Designing a minibinder for the phage tail protein of Verrucomicrobia bacterium LW23

Target sequence: MSSVSFNFPSVTLSATCIPAGDGVSGKIVVDMALATLGFTAGNGAGQINRVFRKNFTLAGAASEIINLFDFSDGGPDPVEDVLGRPFALTKVKGLIVQVTSATASASVELGGEGSSAAWKGINGSGTVKIADVEAGTPYLWFNRTGKDVTDATDHLLKLLNSHPSAPVTVAIFVLGSQ

Starting binder sequence: GKRRWKFDLEIVPSLNLKDVPEEVVKKLAADMRAPFKSPVKMERDGDKYTLTQTLTSTFTLEIDDD

Predicted complex (target, then binder):
Amino acid sequence: MSSVSFNFPSVTLSATCIPAGDGVSGKIVVDMALATLGFTAGNGAGQINRVFRKNFTLAGAASEIINLFDFSDGGPDPVEDVLGRPFALTKVKGLIVQVTSATASASVELGGEGSSAAWKGINGSGTVKIADVEAGTPYLWFNRTGKDVTDATDHLLKLLNSHPSAPVTVAIFVLGSQ
Amino acid sequence: GKRRWKFDLEIVPSLNLKDVPEEVVKKLAADMRAPFKSPVKMERDGDKYTLTQTLTSTFTLEIDDD
């Protein structure tokens, strides 16, 4: 039986304090192992059974709307997860968004869909915009219990290239359960 | 004056796939690698594949020390 799981085997944070203009510098290195950060296979808390992975190329000012329930793209066939299975996602548990562009100032507005069906899982009903994701800096969000996806009423995630003319490529992982 | 802190963050996520045809895993690894030219390590142990990719971020915070 096919299955999928996800984990972070290591996370390292280093910080260097560089005093301005006085020739004295300091460095602090903090190495942390986050051994409990990850998802096993299944549909309970701390578990996933569906992974969506896609690259999007967006011209300046262009947008894309992701249906987090079934990821439908207007094509004739159901969109399949990384294991070749259709989606009927009920929870989002992880979101990894990477942006690249030849233009260093380019960024992608994540979330912010204007319809009443916009996914409100991260910020709740007050704010549907999640983040501005700059080129070269990944956005990462994980939640062990997951946030609900409800078909038709709470399921739309917008990707907007906020640069007026420079194209971007957006790579997204959505980790979830159904 | 301001004091600058340079942060280097490295995160190494792993995606684990069991009982998946190798051609599907190779396609997924290529799709993960391509837009960012970031290395994706593919390891196999029996009926399991592990795809590991390094994500990095470098940023600076400035703190007033008035």

All structures and binding effects described here are computed, not measured.

Problem. The starting binder is the first template, the best design so far. Its helix residue Val24 grazes target Val82, and its third-strand Gln53 grazes target Gln98. Is the V24R/Q53E candidate predicted to be a stronger binder?

Solution. Yes, stronger, and it becomes the template. Arg24 forms a salt bridge with target Glu80 and lies against Leu83 and Gly84, while Glu53 pairs with target Arg53. Complementary charges probably explain the gain, though neither change is tested alone.

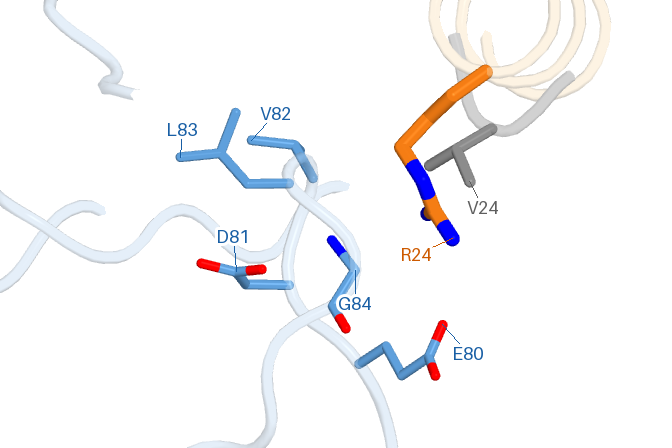
V24R beside target Glu80, Leu83 and Gly84, with the old side chain gray, the new one orange and target residues blue. These views use one predicted model apiece and draw its polar contacts as dashes; only those that persist from model to model count as bonds in the text.

Problem. In the binder's first strand, Leu9 touches target Leu13 and Pro138, and Glu10 shares backbone hydrogen bonds with target Thr12. What is the expected outcome of L9E/E10R relative to the template?

Solution. Binding is likely comparable, so the template stays. Glu9 only skims the target, but Arg10 keeps the backbone pairing, which may matter more here than either side chain.

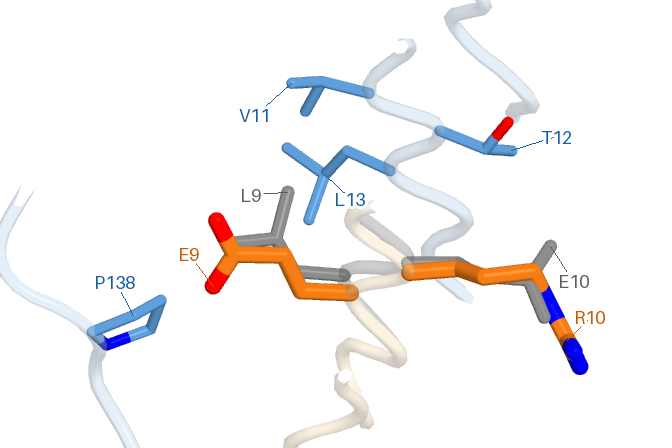
L9E/E10R near target Val11, Thr12, Leu13 and Pro138.

Problem. L9F/D19S replaces the same leucine and the binder's loop residue Asp19, which touches target Met1 and Ser2 and hydrogen-bonds to the Met1 backbone. Could you say whether the modelled binder attaches better?

Solution. No, about as before, and the template stands. Phe9 still meets target Leu13, while Ser19 has little contact. Neither original side chain appears essential.

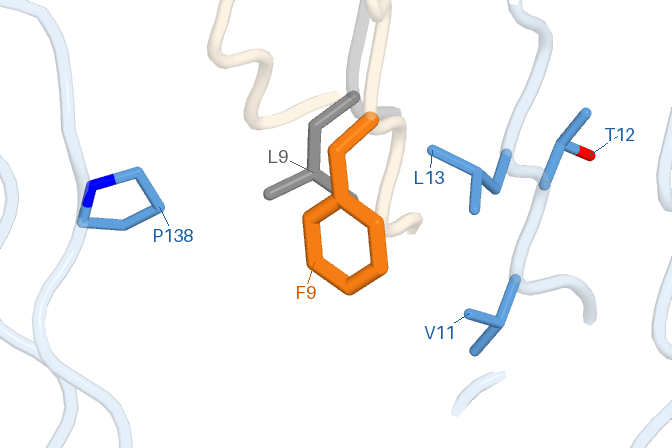
L9F near target Leu13 and Pro138.

Problem. Binder Pro13, in the first strand, rests against target Phe6, Pro9 and Phe173. How does P13M alter the predicted interaction?

Solution. It is enhanced, and this candidate becomes the template. Met13 reaches target Phe8 and Ile96 as well as Phe6 and Phe173. A long, flexible, nonpolar side chain probably fills this hydrophobic patch better, and losing proline may also favor a regular strand.

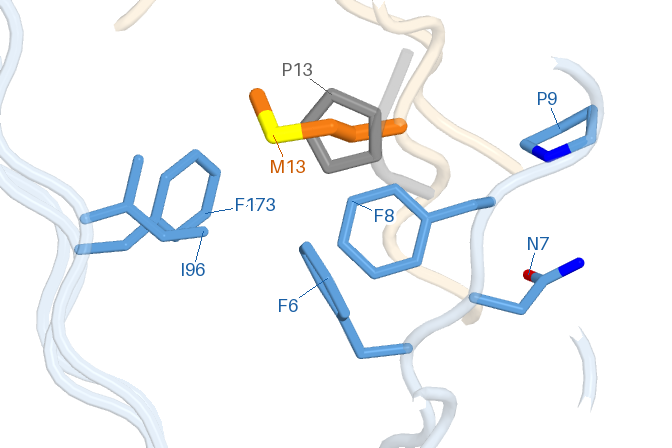
P13M among target Phe6, Phe8, Ile96 and Phe173.

Problem. Besides Met13 in that patch, the binder has Asn16 hydrogen-bonded to target Ser5 and Asn7, and helix residue Met32 against target Arg53. If the template acquires M13R/N16L/M32S, which way would predicted binding move?

Solution. Sharply downward, so the template is kept. The model cannot place this candidate reliably, leaving its contacts unknown. A charge in the hydrophobic patch, the loss of the amide's hydrogen bonds and a shorter side chain at 32 could each contribute.

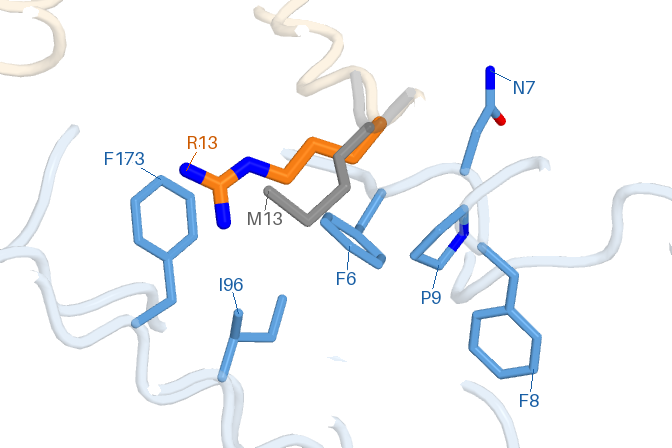
M13R with target Phe6, Phe8, Ile96 and Phe173.

Problem. The binder's loop residue Phe36 touches target Thr100 and Thr169, and its third-strand Leu55 touches target Gln98 and Pro138. Is F36L/L55V expected to bind more strongly?

Solution. No, more weakly, and neither change is kept. Both new residues retain their partners, although binder Met13 loses target Phe173. Smaller side chains may fill the interface less snugly, but their effects cannot be separated.

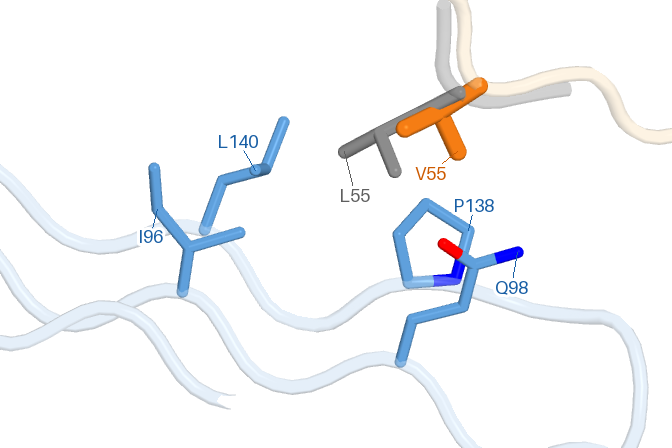
L55V near target Gln98 and Pro138.

Problem. Binder Ser14 and Lys18 pair through their backbones with target Asn7 and Ser3, and Ser14 also touches Pro9. The backbone of binder helix residue Asp31 bonds to target Asn55. Give the expected outcome of S14A/K18H/D31E.

Solution. Binding is likely improved, and all three changes enter the template. The new residues make the same contacts as the old, so the contacts do not explain the gain.

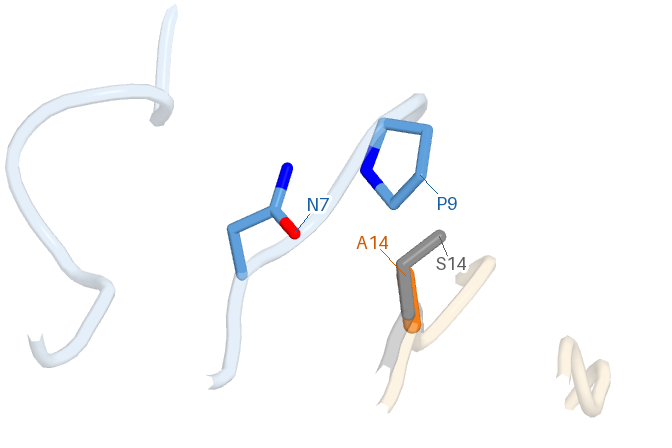
S14A beside target Asn7 and Pro9.

Problem. Binder Asn16 bonds to target Ser5 and Asn7, His18 pairs with target Ser3, and third-strand Ser57 brushes target Gly136 and Pro138. After N16T/H18K/S57N, does the modelled binder attach better?

Solution. No, much less well, and the template stays. Thr16 keeps its backbone pairing but loses the side-chain hydrogen bonds, a plausible cost. Lys18 still pairs with target Ser3 and Asn57 meets target Pro138, though either could share the blame.

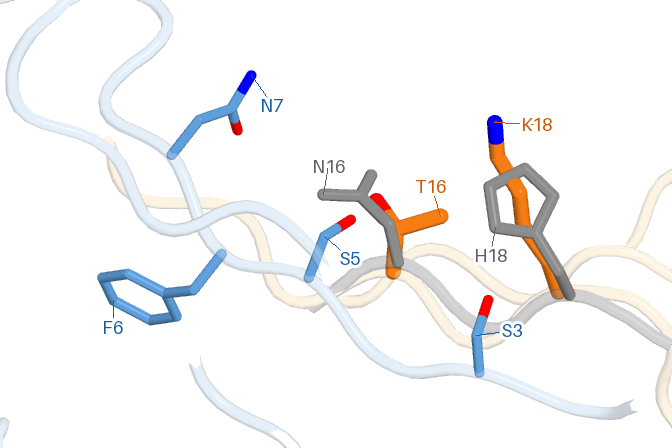
N16T/H18K along target Ser3, Ser5 and Asn7.

Problem. Binder Arg3, early in the first strand, touches target Cys17 and Val24 and forms a salt bridge with Asp22. Binder Leu55 lies against target Gln98 and Pro138. State how R3Y/L55M alters the predicted interaction.

Solution. It is essentially unaltered, as is the template. Tyr3 retains only target Cys17, while Met55 adds target Ile96. Either both changes matter little, or added packing offsets the lost salt bridge.

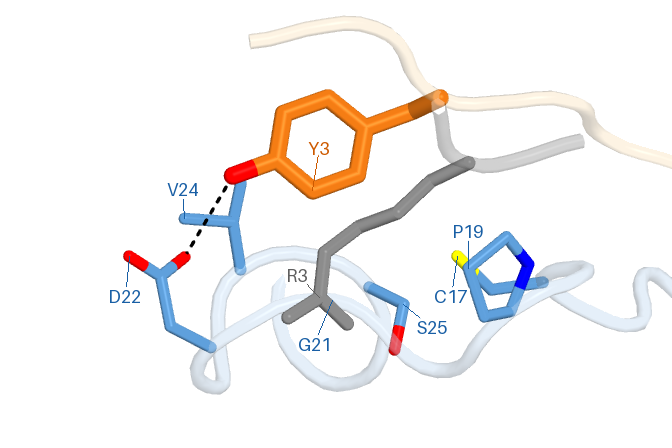
R3Y near target Cys17, Asp22 and Val24.

Problem. Binder Val12 touches target Pro9 and Ser10, Asn16 bonds to target Ser5 and Asn7, and loop residue Lys37 has no lasting target contact. Which way would V12Q/N16T/K37D move predicted binding?

Solution. Downward, most likely, so the template holds. Gln12 preserves the valine's contacts, and Asp37 remains uninvolved. Thr16 again lacks the side-chain hydrogen bonds, making it the leading suspect.

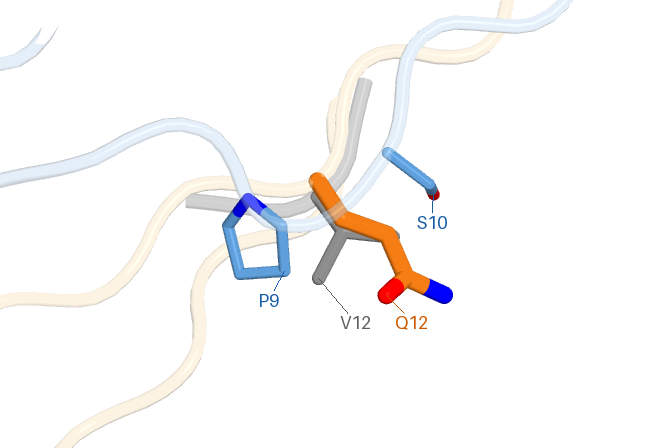
V12Q beside target Pro9 and Ser10.

Problem. Binder Asp8 pairs by backbone with target Ser14, helix residue Arg33 grazes target Asn55, and Leu55 touches target Gln98 and Pro138. Is D8N/R33L/L55M predicted to be a stronger binder?

Solution. No, it is far weaker and is set aside. Asn8 and Met55 keep the old contacts, Leu33 makes no persistent one, and binder Ile11 and Met13 both lose target Phe8. Since L55M was tolerated alongside R3Y, suspicion falls on the other changes, but the contacts give no clear cause.

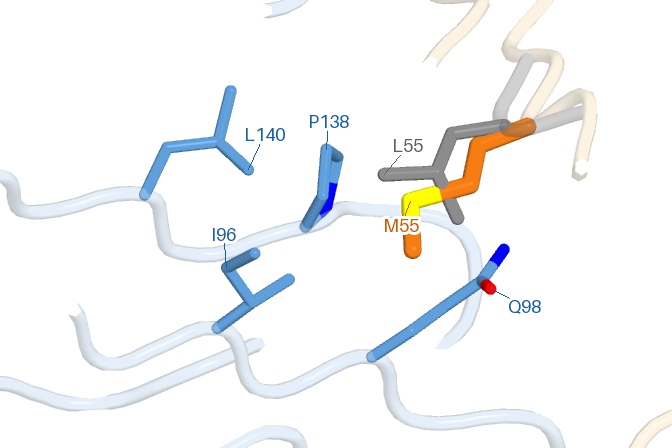
L55M near target Gln98 and Pro138.

Problem. N16T alone replaces the binder amide that bonds to target Ser5 and Asn7. Report its expected effect relative to the template.

Solution. Binding is likely impaired, so Asn16 stays. The backbone pairing survives but the side-chain bonds vanish, while binder Met13 loses target Ile96 and binder Phe7 loses target Leu13. Threonine is polar too, but its short, branched side chain probably cannot reach the same partners.

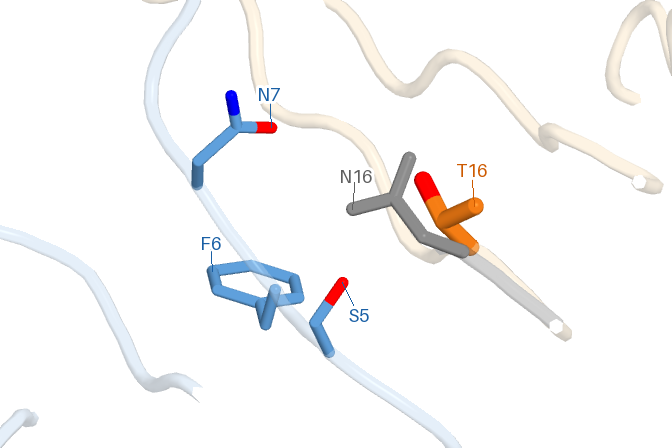
N16T opposite target Ser5, Phe6 and Asn7.

Problem. Binder Trp5, in the first strand, covers target Ala15, Thr16, Cys17 and Gly26. Would the modelled binder attach better after W5F?

Solution. No, about as before, and the template keeps tryptophan. Phe5 touches only target Cys17, which suggests that a smaller aromatic ring suffices here.

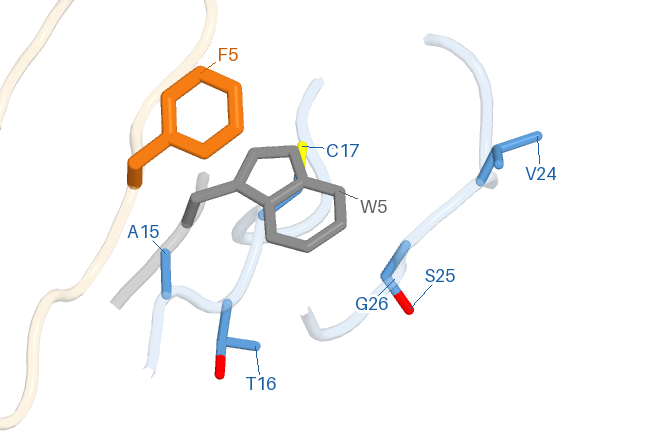
W5F near target Ala15, Thr16, Cys17 and Gly26.

Problem. Binder Lys6 pairs by backbone with target Thr16 and leans against Ile18. How does K6E alter the predicted interaction?

Solution. It stays about the same, and the change is not adopted. Glu6 keeps both contacts. Charge reversal probably matters little because neither partner is charged.

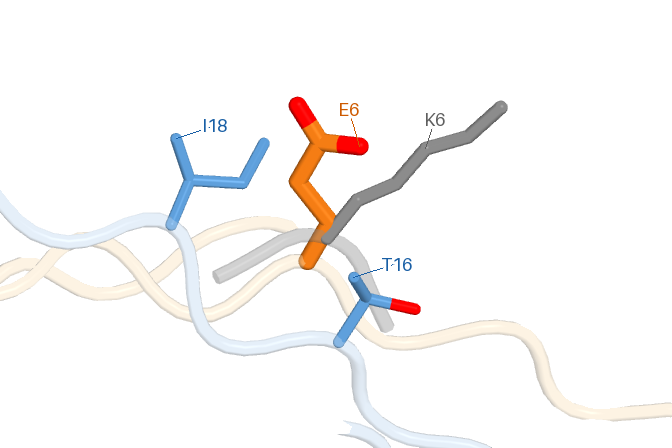
K6E beside target Thr16 and Ile18.

Problem. In the binder's first strand, Arg3 has its salt bridge to target Asp22, Ala14 sits by target Asn7 and Pro9, and Leu17 touches target Val4 and Val82. Suppose the template acquires R3Y/A14S/L17F. Where would predicted binding go?

Solution. Steeply downward, so the template remains. Tyr3 loses the salt bridge, Ser14 keeps the old contacts and Phe17 adds target Leu83. Binder Arg24 also loses its salt bridge to target Glu80. The bulky ring may disturb that neighborhood, though L17F is not isolated.

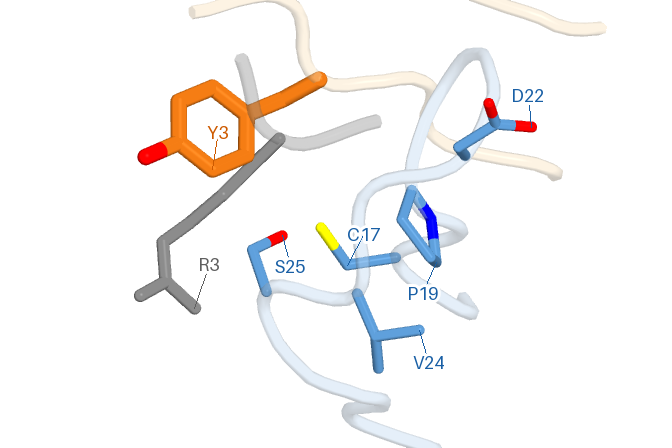
R3Y with target Cys17, Asp22 and Val24.

Problem. K6E/N16T combines changes to binder Lys6, beside target Thr16 and Ile18, and Asn16, bonded to target Ser5 and Asn7. Is this candidate expected to be a stronger binder?

Solution. No, it is weaker, and the template stands. Both positions retain only their backbone pairing. As K6E alone had little effect, the decline probably comes from N16T.

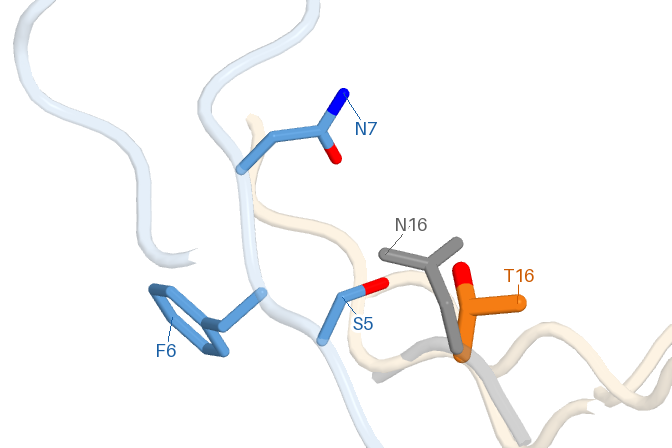
N16T alongside target Ser5 and Asn7.

Problem. Binder Val12 touches target Pro9 and pairs by backbone with Ser10. What outcome is expected for V12Q alone?

Solution. Binding is likely comparable, and the template is unchanged. Gln12 makes the same contacts, so this position appears to accept a polar side chain. That supports blaming N16T for the decline of V12Q/N16T/K37D.

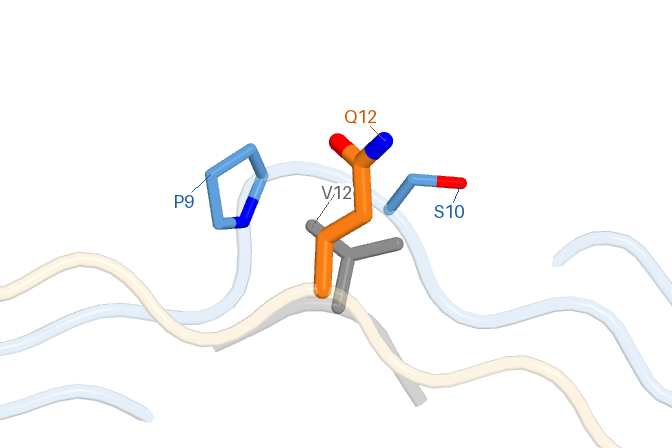
V12Q next to target Pro9 and Ser10.

Problem. Binder Leu17 rests against target Val4 and Val82, and third-strand Thr56 skims target Gly136. Does the modelled binder attach better after L17K/T56V?

Solution. No, far less well, and the template stays. Lys17 hydrogen-bonds to the backbone of target Val82 and touches Leu83, but loses its packing with both valines. Val56 remains peripheral. A charge in this nonpolar spot is the likelier cause, although the changes are not tested separately.

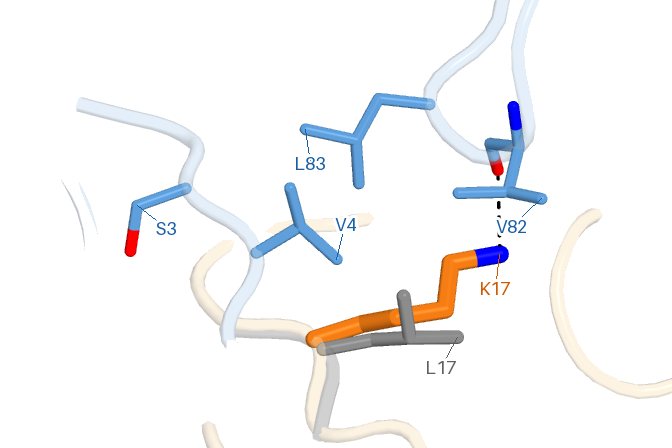
L17K near target Val4, Val82 and Leu83.

The best design overall carries P13M/S14A/K18H/V24R/D31E/Q53E. It is predicted to bind far better than the starting binder, with a confidently modelled interface.

Final binder sequence: GKRRWKFDLEIVMALNLHDVPEERVKKLAAEMRAPFKSPVKMERDGDKYTLTETLTSTFTLEIDDD

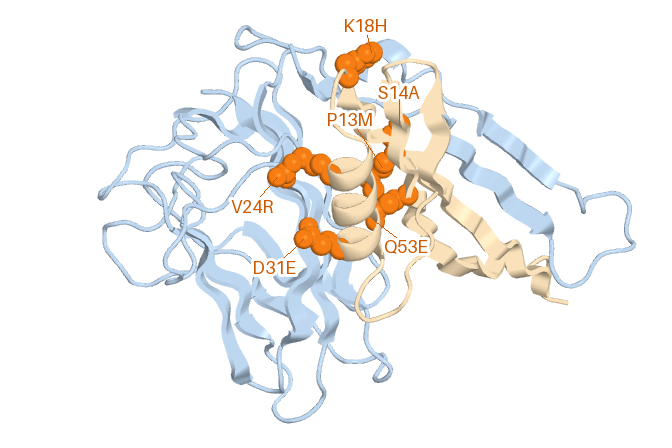
The final complex, with the target pale blue, the binder pale orange and side chains that differ from the start as orange spheres.

The predictions favor a binder whose long first strand pairs backbone to backbone with the target from Ser3 to Ile18. The clearest side-chain preferences are methionine at binder position 13, filling the patch of target Phe6, Phe8, Ile96 and Phe173, and asparagine at 16, bonding to target Ser5 and Asn7. Evidence from combined changes also favors leucine at 17 against target Val4 and Val82, and the pair Arg24 and Glu53 opposite target Glu80 and Arg53. Binder Ala14, His18 and Glu31 help as a group, for reasons that remain unclear.

Binder positions 5, 6, 9, 10 and 12 tolerate the replacements tried without predicted gain. The predictions argue against threonine at 16 and, less certainly, against a positive charge at 13 or 17, a bulky ring at 17, shrinking 36 and 55 together, and combining D8N with R33L.